Substitutions in a minibinder against an isochorismatase-like protein

The surface that the binder covers on the isochorismatase-like domain-containing protein from unclassified Candidatus Epulonipiscium is made mostly of loops and neighbouring helices. It is rich in tyrosine, phenylalanine and histidine, with charged and amide side chains among the rings. The binder is a helical chain of 64 residues. Nothing here has been assayed: all structures and effects on binding are a model's predictions.

Target sequence: MKEALLVIDPQVDYLSYGKYPLWNIDTTLKNIETAIRRALKNEVPVILTQHVAQPEEHSRNYPFIAGTDGVELVGEVLDLIENPIILTKEFRNAFFQTTLEEVLTNLQITNLIVAGMMTHSCIIATITSGTAQKYNISVISDCCTSMTEEIHLNALEQIKDLKNVDLIKLSEF

Starting binder sequence: PLNLNPEEKREKSLGVFNFEYPKVKDLSDEEQKKFYKKALEERGIILTDEELQKYFDLFKGLVN

A model of the two together, with the target as the first chain:
Amino acid sequence: MKEALLVIDPQVDYLSYGKYPLWNIDTTLKNIETAIRRALKNEVPVILTQHVAQPEEHSRNYPFIAGTDGVELVGEVLDLIENPIILTKEFRNAFFQTTLEEVLTNLQITNLIVAGMMTHSCIIATITSGTAQKYNISVISDCCTSMTEEIHLNALEQIKDLKNVDLIKLSEF
Amino acid sequence: PLNLNPEEKREKSLGVFNFEYPKVKDLSDEEQKKFYKKALEERGIILTDEELQKYFDLFKGLVN
């Protein structure tokens, strides 16, 4: 069994002062930092994704526009990792048109531990993808969030129904 | 208009729906779809009525 921690889109525009502030983001990010510290202590590889929106495709108020401060990974997360693995993506599914599968194969990963944003969107799209079926998947529920508590909790109920995915708490990681 | 394959078109549409959802969540389904269609057209994404309905239904499943 070989694990990797995948942290999806820990980016500035999700912060309270960003273009798309999320429910419970400060607590969620602190929980993500704890998960990263535990992964590093246990020599579990940490992979970050960074969602990028092209400026010619969106109005200026859209989140994660390339070249803006809002697209950047949150400094408190980056500062934990000396040479981070960072994969840029333009779509919800972290495997789609990225090198994520190649990275996981080169690291011989069998177990993918997932955290990040948004629970109902990129998290679900990634764990339900065809490529994800190659892995045993755990989602750390208190390391994820969405626009509202209601959307987040509804997404967790959907994740509970997936047969190949374990829903865990940070305390279990 | 953007030159997108079907999967790319669906996924970019869902991203736009996520972005617009807080503004329109209390409107009727038909009013929401009209708003989403306009927002996509402003970005060069042209959906047929069937595509719009399909992606709208998918999105509703994610946020409800």

The binder's first helix runs from target Phe91, Arg92 and Phe96 towards target Tyr20, Tyr62 and His120. Its second helix reaches target His58, and its C-terminal end lies by target Ile151, Asn154 and Gln158. Each variant is made from, and compared with, the baseline, meaning the best design so far.

K12E+N18D+R43E makes three binder positions acidic. Lys12 forms a salt bridge with target Glu57 and rests on Phe91, Asn18 hydrogen-bonds to target His120 and Ser121, and Arg43 to target His58. Predicted binding is reduced, and the starting design remains the baseline. Asp18 and Glu43 keep those hydrogen-bond partners, whereas Glu12 loses the salt bridge and only grazes the target. Placing an acid near target Glu57 is a plausible cause, though it is not tested alone.

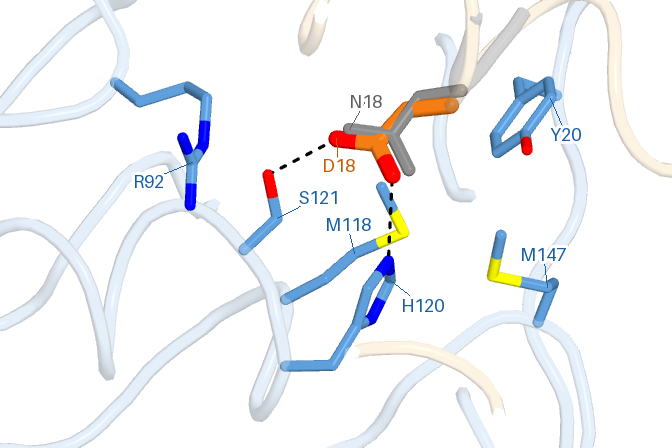
N18D, with the old side chain gray, the new one orange, and target residues including Tyr20, His120 and Ser121 blue. In every panel, a dashed line is a polar contact in that particular model; some don't hold up in repeat predictions, and the text doesn't count them.

E11T+V63I alters both ends of the interface. Binder Glu11 pairs with target Arg92 and lies against Phe91, while binder Val63 touches target Ile151. Predicted binding is greatly reduced, and the variant cannot be placed reliably on the target. Threonine is short and uncharged, so loss of the salt bridge is the likelier explanation.

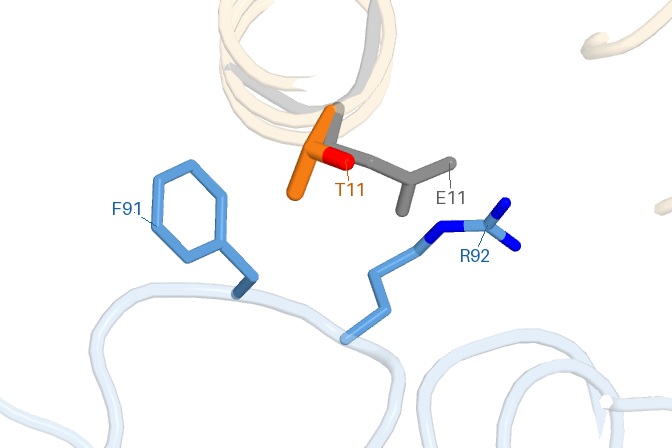
E11T beside target Phe91 and Arg92, with the variant overlaid on the baseline pose.

In L2Q+F19I, binder Leu2 has no lasting target contact, while Phe19 sits among target Tyr20, Asn61, Tyr62 and Pro63. The pair sharply reduces predicted binding and leaves no trustworthy pose. A branched isoleucine probably cannot replace a flat ring against tyrosine and proline.

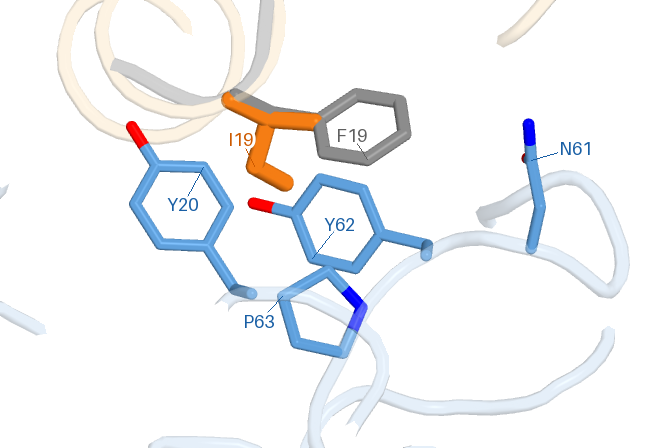
F19I overlaid on the baseline pose, with target Tyr20, Asn61, Tyr62 and Pro63.

N18Y+L62I replaces binder Asn18, the partner of target His120 and Ser121, and Leu62, which lightly touches target Ile124 and its surroundings. Predicted binding is much reduced. There is no dependable complex to inspect, but tyrosine may be too large for the space that asparagine occupies.

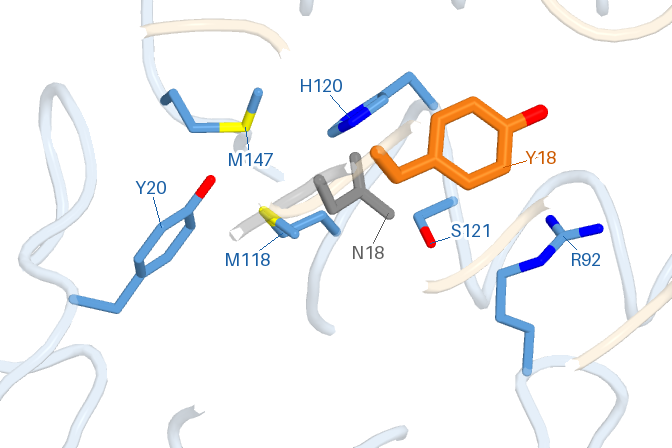
N18Y among target Tyr20, Met118, His120, Ser121 and Met147.

E7T+V63L changes two packing residues: binder Glu7 lies on target Phe96, and Val63 on target Ile151. The result is a large reduction in predicted binding, with the binder's placement uncertain. Threonine may fall short of the ring, and leucine branches at a different carbon from valine, so either could be responsible.

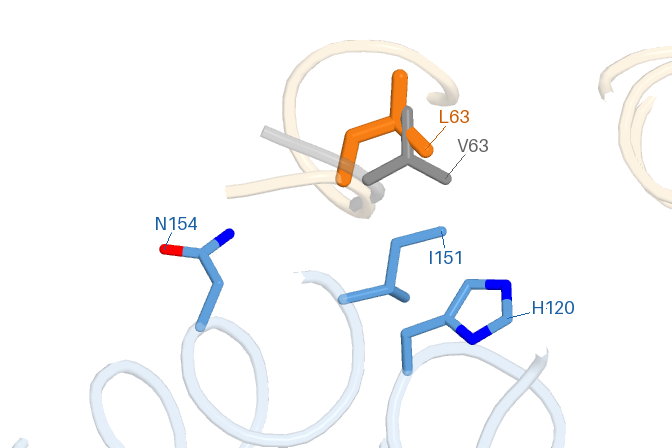
V63L overlaid on the baseline pose, near target His120, Ile151 and Asn154.

R43K+V63A exchanges the binder arginine that hydrogen-bonds to target His58 and shortens the valine against target Ile151. Predicted binding is strongly reduced, and no clear pose emerges. Alanine offers less hydrophobic surface, and lysine keeps the charge without arginine's hydrogen-bonding geometry; both may contribute.

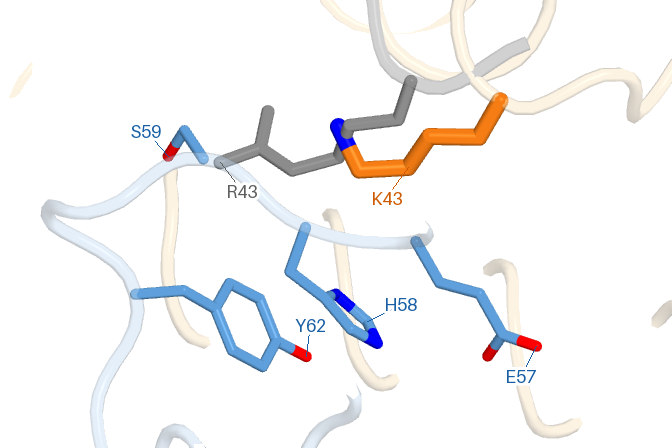
R43K with target Glu57, His58, Ser59 and Tyr62.

E7T+E8L+K23N lies entirely in the first helix. Binder Glu7 and Glu8 share target Phe96, Glu8 also touches target Phe91 and hydrogen-bonds to Gln97, and binder Lys23 skims target Asn61. Predicted binding is greatly reduced, without a reliable pose. Leucine could cover an aromatic ring but has no polar tip, so the lost hydrogen bond may add to the effect of shortening position 7.

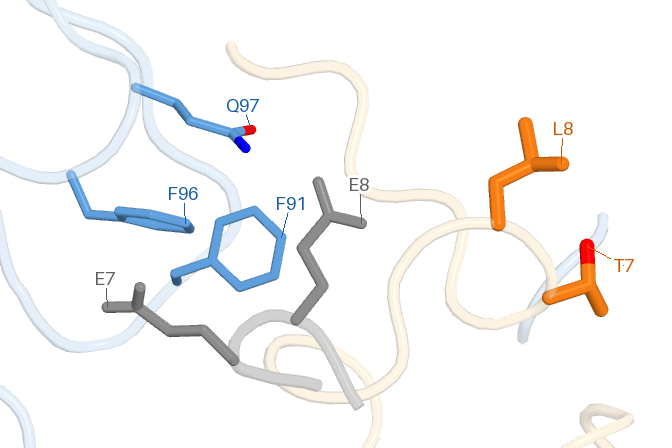
E8L and E7T overlaid on the baseline pose, with target Phe91, Phe96 and Gln97.

L2F+E11R enlarges binder Leu2, which has no regular partner, and reverses the charge of Glu11, the partner of target Arg92. This reduces predicted binding severely and leaves the complex unresolved. Repulsion between the two arginines is a likely reason, and together with E11T the result suggests that position 11 needs an acid.

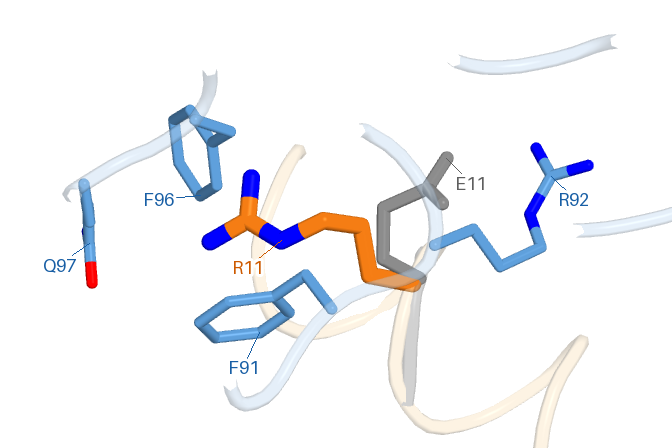
E11R overlaid on the baseline pose, with target Phe91, Arg92, Phe96 and Gln97.

V16I+N18T+V63I involves binder Val16, loosely touching target His58 and Tyr62, Asn18, hydrogen-bonded to target His120 and Ser121, and Val63, against target Ile151. Predicted binding is improved, and all three substitutions enter the baseline. Ile63 reaches target His120 as well as Ile151. Ile16 still makes only light contact, and Thr18 retains just the backbone hydrogen bond to target Tyr20 that asparagine also makes. Elsewhere, binder Lys12 gains a salt bridge with target Glu56, while Arg43 loses its bond to target His58.

Added hydrophobic contact may explain the gain, but no single substitution can be credited. The presence of V63I here does point to E11T as the main problem in their earlier pairing.

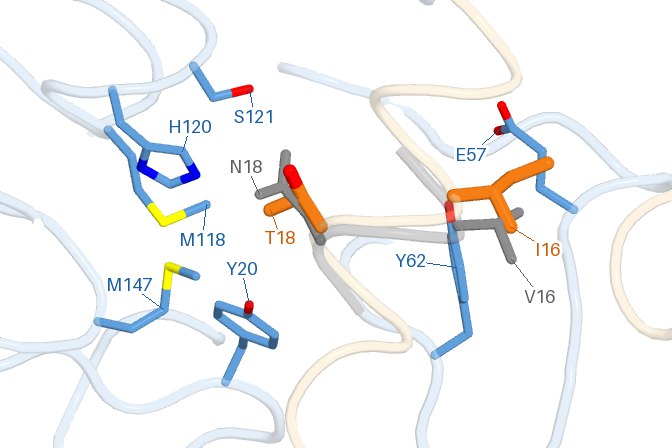
N18T and V16I with target Tyr20, Glu57, Tyr62, His120 and Ser121.

G15E+G61S gives side chains to two helical glycines of the binder. Gly15 just brushes target Tyr62 and Arg92, and the backbone of Gly61 hydrogen-bonds to target Gln158. The pair improves predicted binding and is carried into the new baseline. Glu15 lies against target His51 and Tyr62 and hydrogen-bonds to both, while Ser61 keeps the backbone bond. Binder Ile16 now settles on target Tyr62 and Thr18 on target Met118, and Lys12 trades its salt bridges for a bond to the backbone of target Glu90.

Glutamate probably fills space that glycine leaves empty, offering acceptors to two polar rings. Replacing glycine also tends to steady a helix, so both substitutions may help.

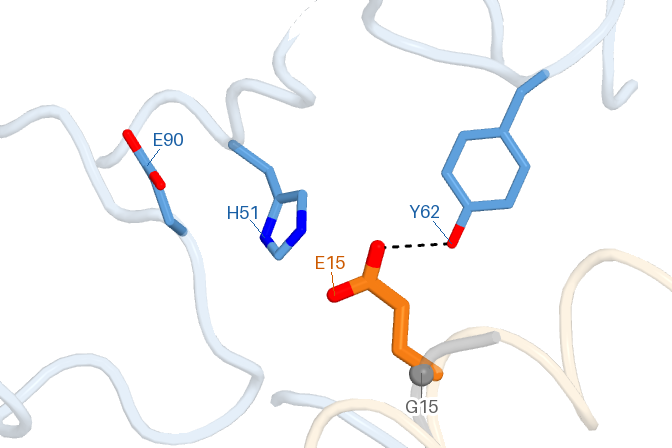
G15E with target His51, Tyr62 and Glu90.

P1M+E41S changes the binder's N-terminal proline and a glutamate in its second helix, neither in regular contact with the target. Predicted binding is essentially unchanged, and the baseline is kept. Met1 touches target Glu57, while binder Glu7 comes off target Phe96. Both substituted positions appear peripheral to the interface.

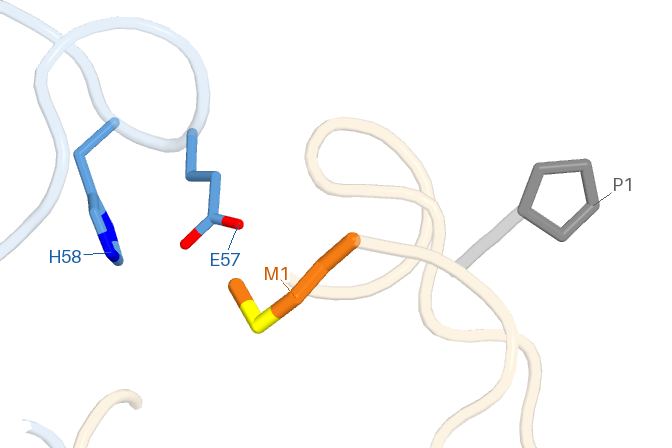
P1M near target Glu57 and His58, with the baseline binder overlaid on the variant's pose.

I16L+T18L+Y21I alters three neighbours on the first helix. In the baseline, Ile16 rests on target His58 and Tyr62, Thr18 touches target Met118 and Met147 and hydrogen-bonds to His120 and Tyr20, and binder Tyr21 grazes target Met147. Predicted binding is greatly reduced. Leu16 makes only faint contact, Leu18 lies against target Arg92, His120 and Ser121 instead of the methionines, and Ile21 meets target Ile151. Binder Leu14, Ser61 and Leu62 lose contacts too, suggesting that the larger residue at 18 may shift how the binder sits.

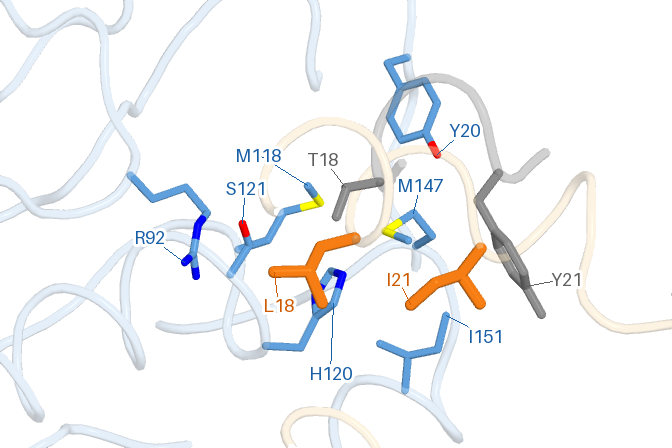
T18L and Y21I with target Arg92, His120, Ser121, Met147 and Ile151.

In K12M+L14T+L62Q, binder Lys12 starts out bonded to the backbone of target Glu90 and lying on Phe91. Binder Leu14 rests on target Arg92, and Leu62 on target Ile124, with a backbone bond to Asn154. A large reduction in predicted binding follows. Met12 and Thr14 keep their packing partners, but methionine cannot make lysine's hydrogen bond, and Gln62 hardly engages the target. Losing a donor at one end and a hydrophobic contact at the other probably loosens the interface.

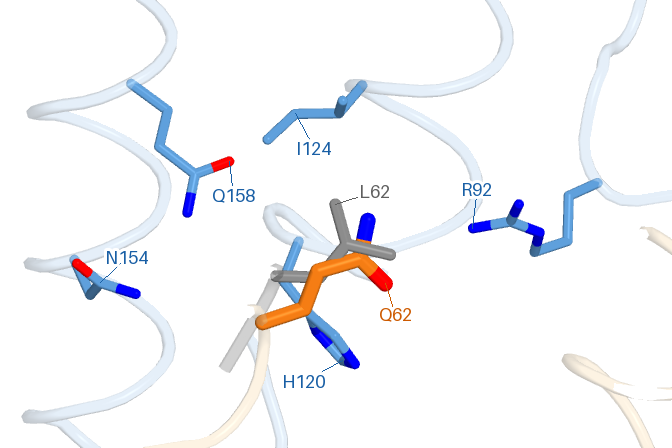
L62Q with target Arg92, His120, Ile124, Asn154 and Gln158.

F19L+S61H+I63W removes one binder ring and adds two. Phe19 is now surrounded by target Tyr20, Tyr62, Pro63, Phe64 and Met118; the backbone of Ser61 bonds to target Gln158; and Ile63 touches target His120 and Ile151. Predicted binding is sharply reduced, and the model finds no convincing arrangement. Leucine may underfill the aromatic pocket, and the new rings may crowd the C-terminal contact.

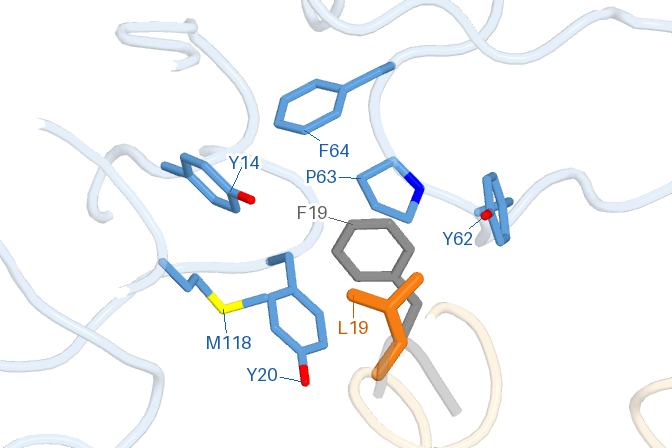
F19L among target Tyr14, Tyr20, Tyr62, Pro63, Phe64 and Met118.

L14F+I16V+R43K affects binder Leu14 on target Arg92, Ile16 on target His58 and Tyr62, and Arg43, which in this baseline again hydrogen-bonds to target His58. Together they reduce predicted binding by a wide margin. Phe14 stays on the arginine and Lys43 finds a salt bridge with target Glu56, but Val16 scarcely reaches target Tyr62, and binder Glu15 loses its hydrogen bond to that ring. Binder Arg10 also comes close to target Arg92. A looser hold on the tyrosine and repulsion between the arginines could both contribute.

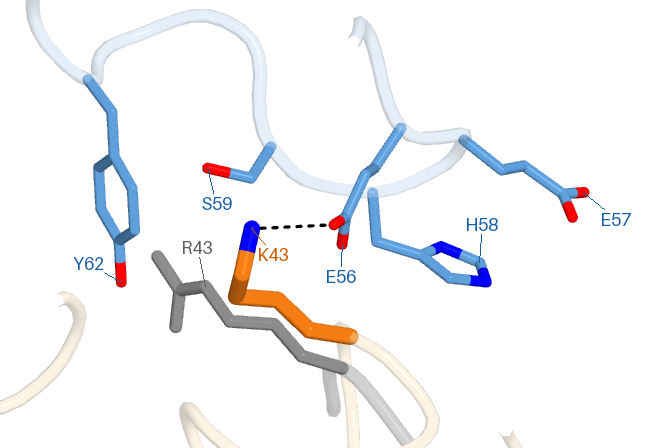
R43K with target Glu56, Glu57, His58, Ser59 and Tyr62.

L14F+E15R combines the same substitution beside target Arg92 with a charge reversal at binder Glu15, the partner of target His51 and Tyr62. Predicted binding is much reduced. Arg15 bonds to target His51, Glu57 and the Glu90 backbone but gives up Tyr62. Binder Glu8 and Lys12 lose their hydrogen bonds, and Arg10 again approaches target Arg92, a feature of both Phe14 variants. The new contacts seem not to repay those they displace.

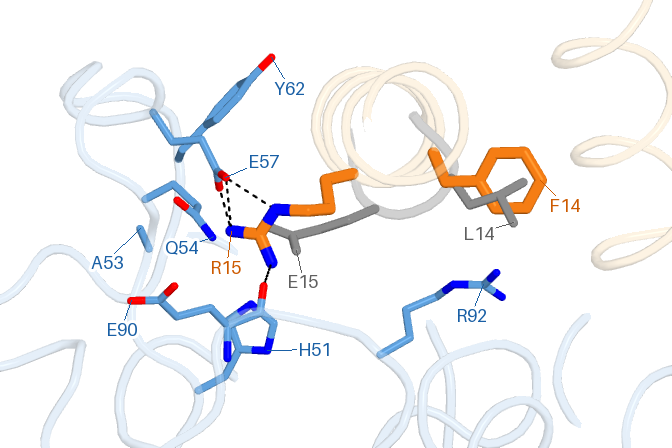
E15R and L14F with target His51, Glu57, Tyr62, Glu90 and Arg92.

E20K+S61E+N64G replaces binder Glu20, which skims target Tyr62, along with Ser61 and Asn64, whose backbones hydrogen-bond to target Gln158 and Asn154 respectively. Predicted binding is strongly reduced. Lys20 has no stable partner, both backbone bonds disappear, and binder Thr18 leaves target Met118 and Met147. Side chains influence where a backbone sits, so a flexible terminal glycine or the added charge at 61 may unsettle this end.

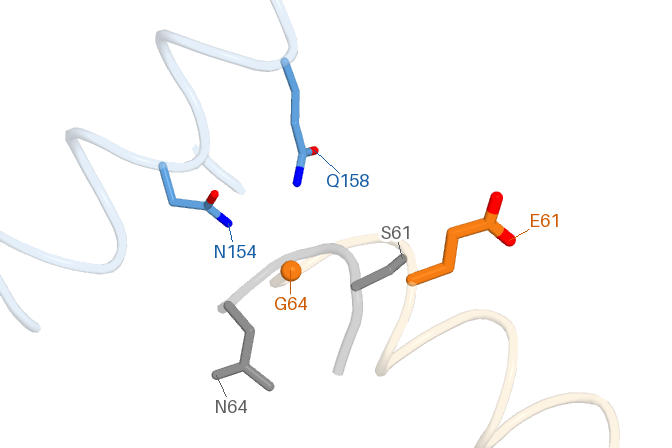
S61E and N64G with target Asn154 and Gln158.

K12V+Y21L puts aliphatic residues in place of binder Lys12, which contacts target Glu90 and Phe91, and Tyr21, at the edge of target Met147. The variant shows greatly reduced predicted binding. Leu21 stays marginal, and Val12 keeps the packing on target Phe91 without the hydrogen bond, while binder Glu7 and Glu8 lose contacts nearby. As with methionine, hydrophobic contact alone appears insufficient at position 12.

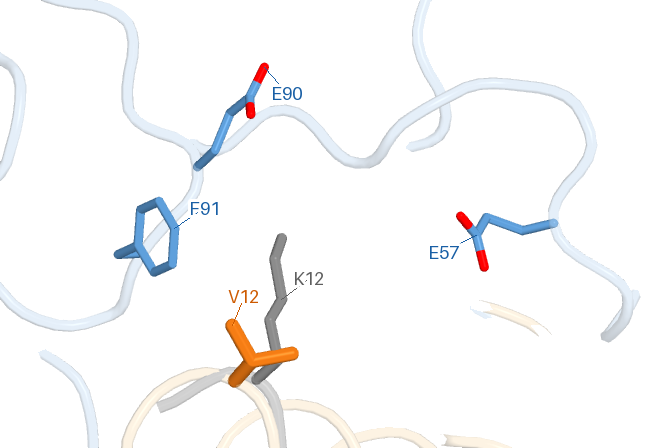
K12V with target Glu57, Glu90 and Phe91.

E8M+K12H+F19L changes binder Glu8, in contact with target Phe91, Phe96 and Gln97, binder Lys12, bonded to target Glu90, and Phe19 in the target's aromatic pocket. Predicted binding is severely reduced, and no pose can be trusted. Methionine lacks glutamate's polar tip, histidine lacks lysine's reach, and leucine lacks a ring, so any of the three could matter.

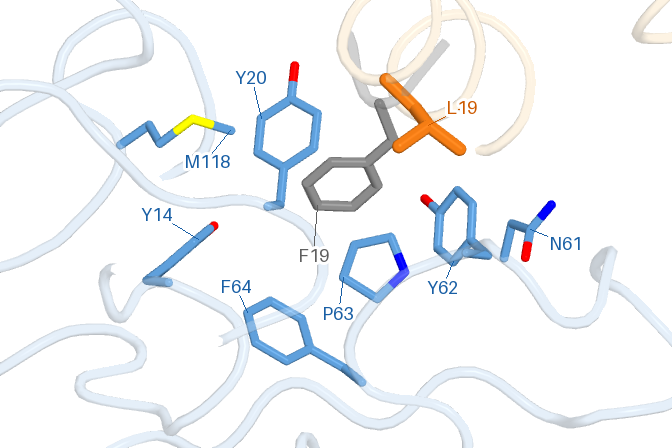
F19L with target Tyr20, Asn61, Tyr62, Pro63, Phe64 and Met118.

The best design overall carries G15E+V16I+N18T+G61S+V63I. Its predicted binding is improved over the start, and its interface is modelled with confidence.

Final binder sequence: PLNLNPEEKREKSLEIFTFEYPKVKDLSDEEQKKFYKKALEERGIILTDEELQKYFDLFKSLIN

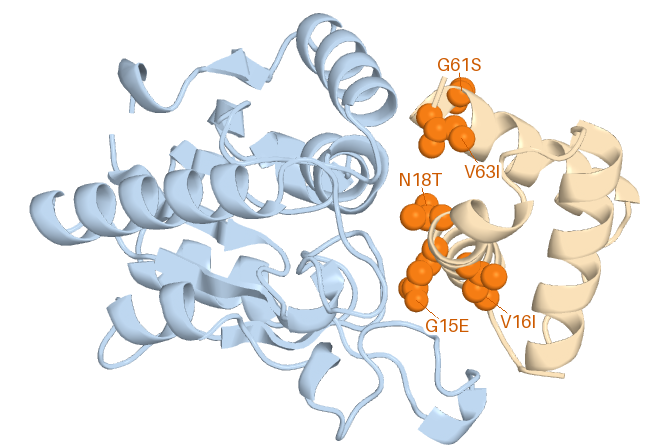
The final complex, with the target pale blue, the binder pale orange and the side chains that differ from the start as orange spheres.

The predictions favor a binder whose first helix carries most of the interface. Near its start, long charged side chains do the work: binder Glu7, Glu8 and Lys12 cover target Phe91 and Phe96, Glu8 and Lys12 hydrogen-bond to target Gln97 and the Glu90 backbone, and Glu11 and Leu14 hold target Arg92. Further along, the preferred binder residues are glutamate at 15 for target His51 and Tyr62, isoleucine at 16, a small, neutral, polar residue such as threonine at 18, and phenylalanine at 19 for the aromatic pocket. At the C-terminal end, the mid-sized hydrophobic Leu62 and Ile63 suit target Ile124 and Ile151, with the binder backbone bonded to target Asn154 and Gln158.

The predictions disfavor removing the acid at binder position 11, the lysine at 12 or the ring at 19, reversing the charge at 15, adding bulk at 14 or 18, making 62 polar, and using a very small or very large residue at 63. Every variant combines substitutions, so these preferences for single positions remain inferences.